# Fitting a nanobody to a NifU-like protein

A surface that mixes charged and oily side chains poses a chemical dilemma. Covering its nonpolar parts releases water favorably, but covering its polar parts costs energy unless the binder replaces their lost hydrogen bonds. A nanobody faced this problem on a NIF system FeS cluster assembly NifU N-terminal domain-containing protein from a Pseudomonadota bacterium. All structures here were computed, and every verdict on binding is a prediction from the modeled interface, not a measurement.

Target sequence, possibly one domain of the protein: MPCNDTTSSITVEINKDDELVDYQYEKISCGKAIGERGDYLNFCLGKKIEQIADIPFQEALKKCNIENSEGEFLLYLEWKALRELLRQYLGMERDSDSDRYKIAEITADEDRTSVEMIIRPPDEMPPIISCGEMKH

Starting nanobody: EVQLVESGGGLVQPGGSLRLSCAASGGTPYYNEMGWFRQAPGKEREFVAAIYWNLGIAAYADSVKGRFTISADNSKNTAYLQMNSLKPEDTAVYYCAKRRGPGDYDWGQGTLVTVSS

Numbering runs sequentially along each chain and follows no antibody scheme. Each candidate carried mutations in the nanobody's binding loops (CDRs) and was compared with the reference, the best design up to that point.

## 1. Pro29Asp and Tyr52Trp

The first candidate combined Pro29Asp in CDR1 with Tyr52Trp in CDR2. The starting nanobody could not be placed reliably on the target, so neither old residue had known contacts.

The calculation favored this candidate, which became the reference. Trp52 rested against the target's Tyr89 and Ile106, while Asp29 found no lasting partner. A broad indole ring suits such a nonpolar patch, making tryptophan the likelier contributor, although the two mutations were not separated.

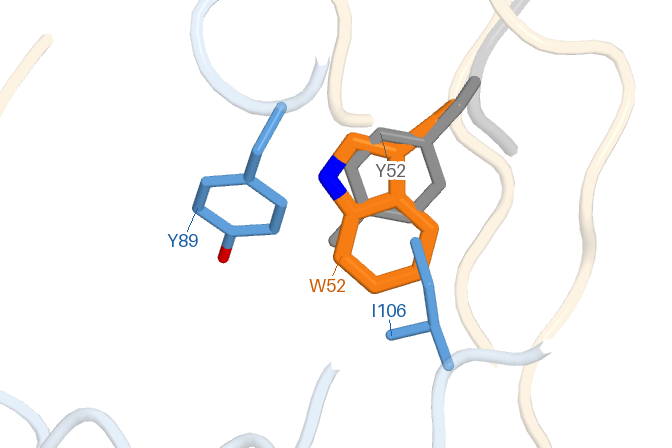
Tyr52Trp beside target Tyr89 and Ile106, with the old side chain gray, the new one orange and target residues blue. Dashes in these pictures mark polar contacts in a single prediction; a bond that most other predictions lack is treated as absent in the text.

## 2. Tyr30Ile and Pro102Gln

Tyr30Ile replaced a CDR1 ring that grazed target Leu90. Pro102Gln replaced a CDR3 proline lying against target Asp18 and Glu50.

The pair scored above the reference, and both mutations were carried forward. Ile30 brushed target Leu90, Gly91 and Met92, and Gln102 only skimmed target Glu50, but the nanobody's Tyr31 now leaned on that glutamate. The benefit may have been indirect, with the loops settling differently around Tyr31.

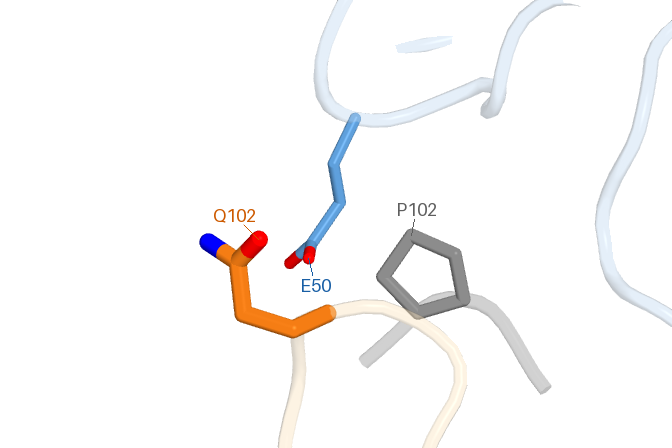
Pro102Gln near target Glu50, with the old binder laid onto the new pose.

## 3. Ile57Arg and Gly103Asp

Ile57Arg altered a CDR2 residue that sat against target Ile103 and Ile106. Gly103Asp altered a CDR3 residue at the edge of target Asp18.

By the model, this candidate was far less likely to bind, and it had no dependable pose. Either mutation could have been responsible: arginine would bring charge onto an oily patch, and aspartate would face another carboxylate.

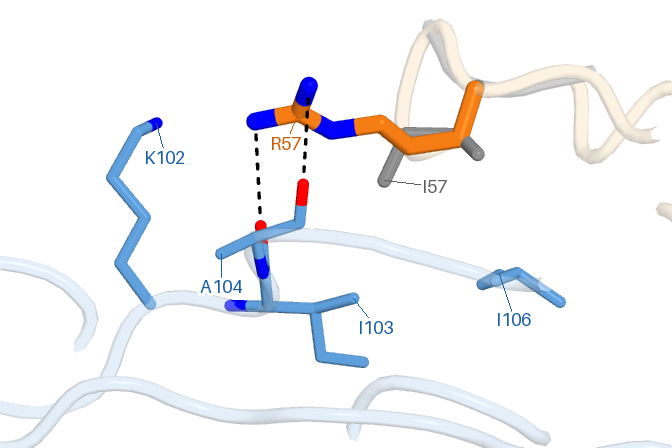
Ile57Arg with target Lys102, Ile103, Ala104 and Ile106.

## 4. Leu55Met and Gly101Asn

In CDR2, Leu55Met changed a side chain nestled against target Gln88 and Ile103. In CDR3, Gly101Asn changed a residue in faint contact with target Glu50.

The combination was predicted to be very harmful, leaving the nanobody's placement uncertain. Methionine is hydrophobic but lacks leucine's branched shape, and asparagine restricts a backbone more than glycine does. Without a pose, neither explanation could be checked.

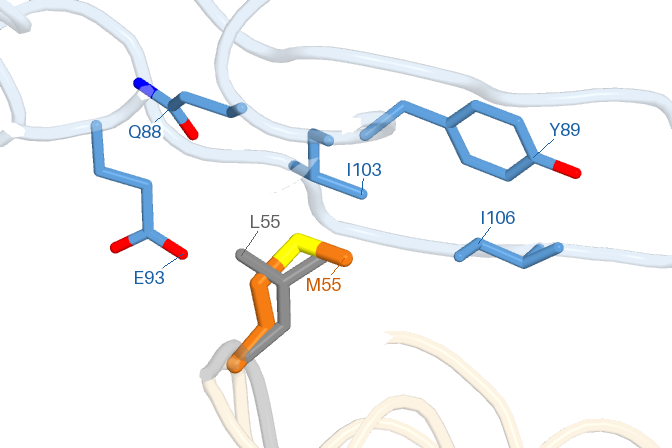
Leu55Met among target Gln88, Tyr89, Glu93, Ile103 and Ile106.

## 5. Trp52Tyr and Gln102Ser

Trp52Tyr restored the original ring over target Tyr89 and Ile106, while Gln102Ser shortened the side chain that skimmed target Glu50.

This candidate scored far below the reference. Tyr52 kept the same partners, and Ser102 lightly touched target Asp18, Lys48, Ile49 and Glu50. Elsewhere, the nanobody lost the packing of Tyr31 on target Glu50, Phe47 on target Asp109 and Ala59 on target Thr107. Such scattered losses suggested that the whole nanobody had shifted.

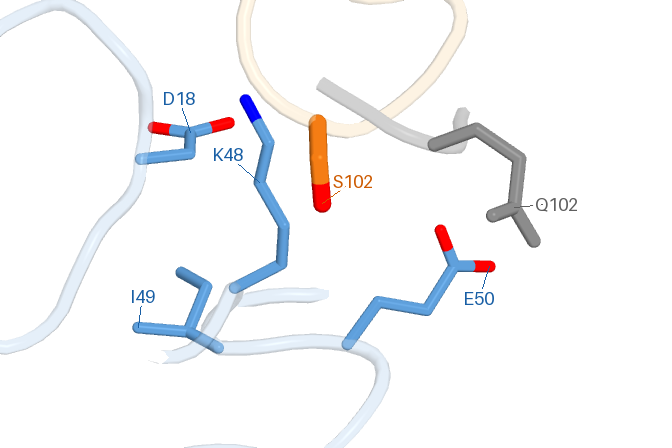
Gln102Ser with target Asp18, Lys48, Ile49 and Glu50.

## 6. Ile30Asn and Ile57Ala

Ile30Asn made a polar residue of one that brushed target Leu90, Gly91 and Met92. Ile57Ala trimmed the side chain covering target Ile103 and Ile106.

The calculation disfavored the pair. Asn30 made no consistent contact, and Ala57 reached target Ile106 but no longer target Ile103. The nanobody's Gln102 moved closer against target Glu50, apparently too little to offset the lost nonpolar coverage.

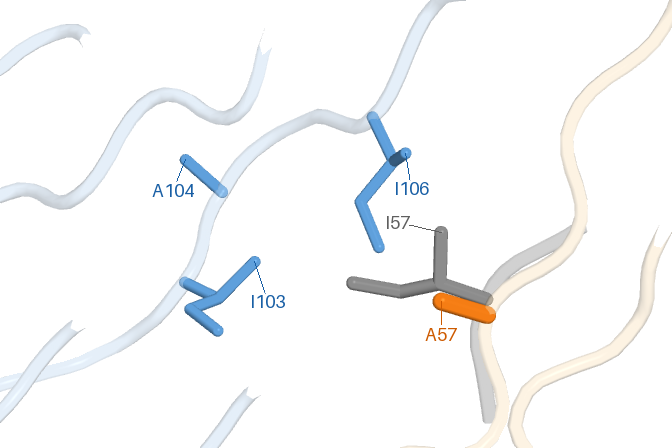
Ile57Ala beside target Ile103, Ala104 and Ile106.

## 7. Tyr31Phe and Asn32Glu

Both mutations lay in CDR1. Tyr31Phe removed the hydroxyl from a residue that hydrogen-bonded to target Glu50 and pressed against both it and target Leu90. Asn32Glu added charge where asparagine just reached target Gly91.

The model judged binding less likely, and neither new residue held a stable contact. Phenylalanine cannot donate the side-chain hydrogen bond, and glutamate may have been unwelcome on an already acidic target.

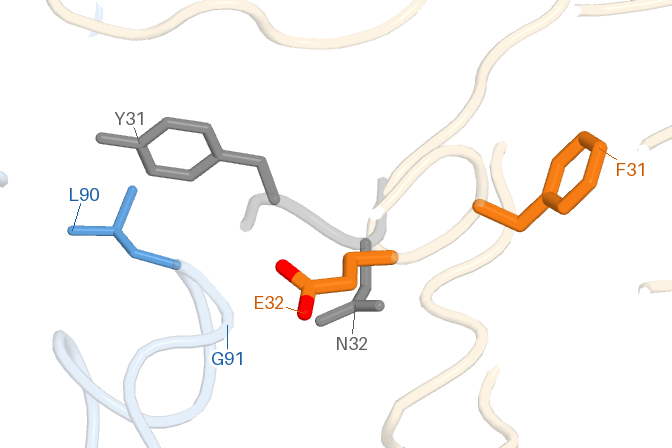
Tyr31Phe and Asn32Glu near target Leu90 and Gly91, with the old binder laid onto the new pose.

## 8. Trp52Tyr and Gln102Pro

Trp52Tyr, at the contact with target Tyr89 and Ile106, was now paired with Gln102Pro, at the fringe of target Glu50. Both restored starting residues.

The result scored well below the reference, a large drop. Tyr52 again met both partners and Pro102 lay against target Asp18, but the nanobody's Ala59 lost target Thr107, as in candidate 5. That repeated loss hinted that the ring at position 52 influenced how CDR2 sat along the target's strand.

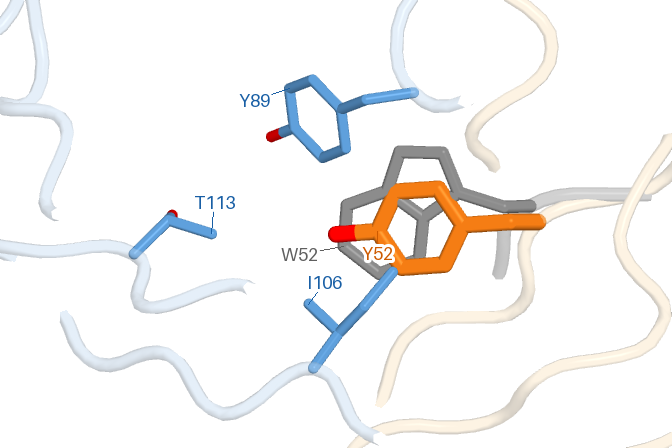
Trp52Tyr with target Tyr89, Ile106 and Thr113.

## 9. Glu33Tyr and Gly103Pro

Glu33Tyr placed an aromatic ring at a CDR1 position that grazed target Tyr89. Gly103Pro stiffened CDR3 where it approached target Asp18.

The calculation strongly disfavored this candidate and yielded no trustworthy pose. Proline lacks a backbone NH and cannot adopt many of glycine's conformations, so it may have distorted the loop. Crowding by the new tyrosine was also possible.

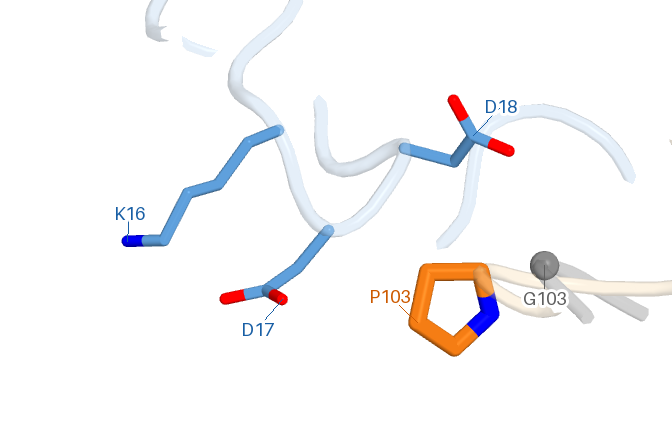
Gly103Pro near target Lys16, Asp17 and Asp18.

## 10. Tyr31Phe and Trp52Tyr

Two aromatic mutations came together here: Tyr31Phe at the contact with target Glu50 and Leu90, and Trp52Tyr at the contact with target Tyr89 and Ile106.

They were predicted to be harmful. Both rings kept their packing partners, but the hydrogen bond to target Glu50 disappeared, as did one from the nanobody's Asn54 to the backbone of target Gln88. Its Ala59 again left target Thr107. All three Trp52Tyr candidates shared that loss, which supported a role for tryptophan without isolating it.

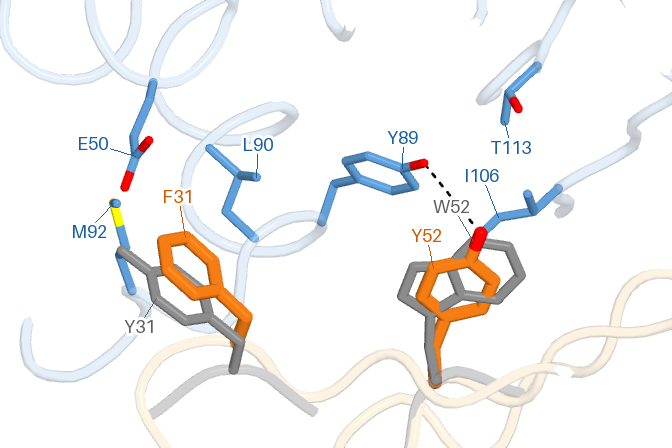
Trp52Tyr and Tyr31Phe with target Glu50, Tyr89, Leu90 and Ile106.

## 11. Gly101Gln and Gly103Ala

Gly101Gln and Gly103Ala added side chains to two CDR3 glycines, which lightly touched target Glu50 and Asp18, respectively.

The candidate scored below the reference. Gln101 still only grazed target Glu50, while Ala103 fitted against target Asp17 and Asp18. The added contact did not explain the decline. Perhaps the loop needed glycine's conformational freedom, or a methyl group was poor company for two carboxylates.

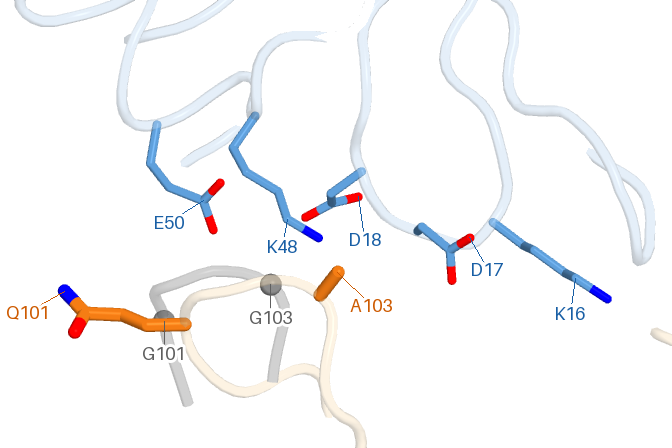
Gly103Ala and Gly101Gln near target Asp17, Asp18, Lys48 and Glu50.

## 12. Arg99Ser and Tyr105Phe

In CDR3, Arg99Ser replaced a residue that formed a salt bridge with target Asp18. Tyr105Phe changed one with no regular target contact.

Binding became less likely, according to the model. Neither new residue engaged the target. Serine is too short and lacks the charge to replace arginine, so the missing salt bridge was the simplest explanation, though position 105 could have affected the loop's shape.

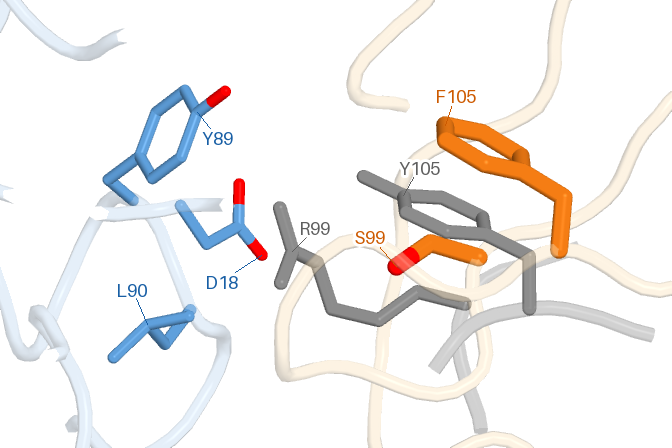
Arg99Ser and Tyr105Phe with target Asp18, Tyr89 and Leu90.

## 13. Trp53Arg and Asn54Arg

Trp53Arg and Asn54Arg put two positive charges into CDR2. Trp53 had no persistent target contact, whereas Asn54 hydrogen-bonded to the backbone of target Gln88.

The pair was predicted to be helpful, and this candidate became the reference. Arg54 formed a salt bridge with target Glu93 and a hydrogen bond to the backbone of target Gly91. The nanobody's Asn32 now bonded to the backbone of target Gln88, made a backbone-to-backbone hydrogen bond with target Leu90 and rested on target Gly91.

Carbonyls at the end of a helix often lack partners, which probably made this region receptive to donors. Arg53 stayed free of the target, though its charge may have contributed from a distance.

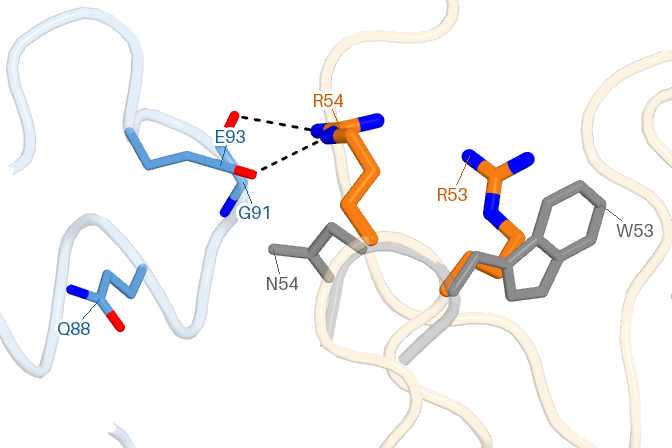
Asn54Arg and Trp53Arg with target Gln88, Gly91 and Glu93.

## 14. Leu55Gly and Gly103Tyr

Leu55Gly deleted the side chain lying on target Gln88 and Ile103. Gly103Tyr enlarged a residue whose backbone, in the new reference, hydrogen-bonded to target Asp18.

The calculation went heavily against this candidate, and no reliable pose emerged. It plausibly combined a gap in the hydrophobic contact with too much bulk at a close backbone approach.

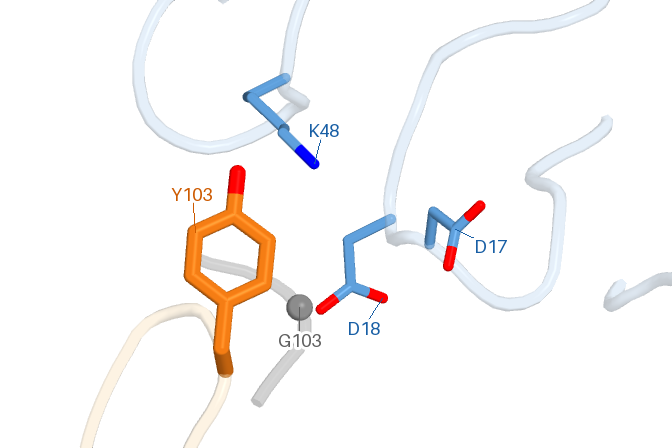
Gly103Tyr near target Asp17, Asp18 and Lys48.

## 15. Arg99Phe and Gly103Lys

Arg99Phe replaced the arginine that paired with target Asp18 and now also lay against target Leu90. Gly103Lys changed the glycine whose backbone bonded to the same aspartate.

By the model, binding was much less likely, and the pose was again unresolved. Moving the positive charge to position 103 did not rescue the design, suggesting that geometry mattered as well as charge near target Asp18.

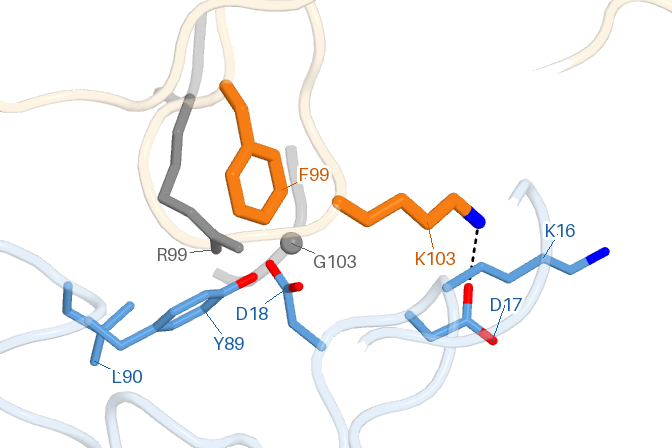
Arg99Phe and Gly103Lys with target Asp17, Asp18, Tyr89 and Leu90.

## 16. Arg54Lys and Arg99Leu

Arg54Lys kept the charge of the residue linking target Gly91 and Glu93. Arg99Leu removed the charge from the contact with target Asp18 and Leu90.

This candidate scored far below the reference. Lys54 scarcely reached target Glu93, and Leu99 had no stable partner. The nanobody's Asn32 lost its bonds to target Gln88 and Leu90, and its Phe47 lost a backbone hydrogen bond to target Glu110. Lysine may have been unable to mimic arginine's broad array of donors, but the simultaneous loss at position 99 prevented assigning blame.

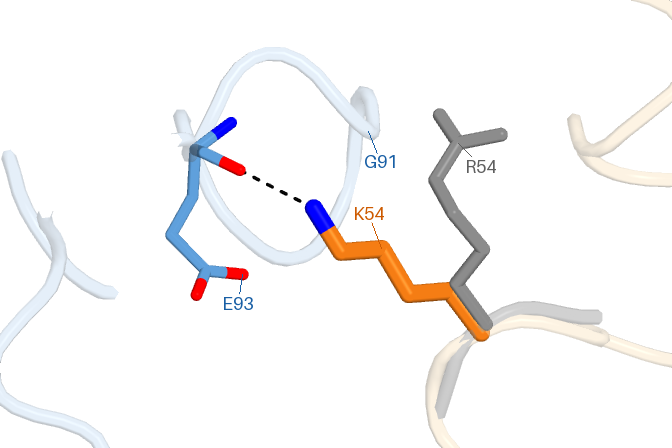
Arg54Lys beside target Gly91 and Glu93.

## The resulting design

Candidate 13 was the best overall, carrying Pro29Asp, Tyr30Ile, Tyr52Trp, Trp53Arg, Asn54Arg and Pro102Gln. It scored far above the starting nanobody, with a confidently modeled interface.

Final sequence: EVQLVESGGGLVQPGGSLRLSCAASGGTDIYNEMGWFRQAPGKEREFVAAIWRRLGIAAYADSVKGRFTISADNSKNTAYLQMNSLKPEDTAVYYCAKRRGQGDYDWGQGTLVTVSS

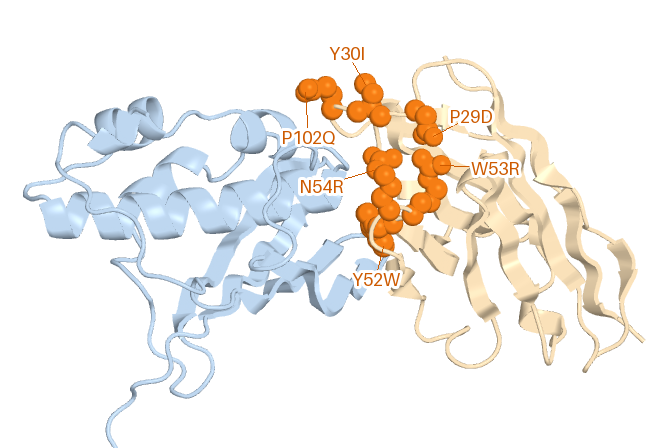
The final complex, with the target pale blue, the binder pale orange and side chains that differ from the start as orange spheres.

## What this target wants from a binder

The predictions favored a hydrophobic CDR2 contact: a large aromatic Trp52 on target Tyr89 and Ile106, with branched Leu55 and Ile57 covering target Ile103. Alongside, the binder's Ala59 met target Thr107, and its framework Phe47 lay along target Ala108 to Glu110. Framework Glu46 sat near the like charge of target Glu110, a possible liability that went untested.

Around this core, the predictions favored well-placed charges and hydrogen-bond donors. Arg54 served target Glu93 and Gly91, Arg99 paired with target Asp18, and Asn32 engaged the backbone of target Gln88 and Leu90. Target Glu50 bonded to Tyr31 and the backbone of Gln102, while the backbone of Gly103 bonded to target Asp18.

The calculations argued against shrinking or reshaping the hydrophobic side chains, replacing Arg54 or Arg99, removing the Tyr31 hydroxyl, or adding side chains at Gly101 and Gly103. Because mutations always came in pairs, these preferences were inferences, best supported at positions 52, 99 and 103, where several different candidates pointed the same way.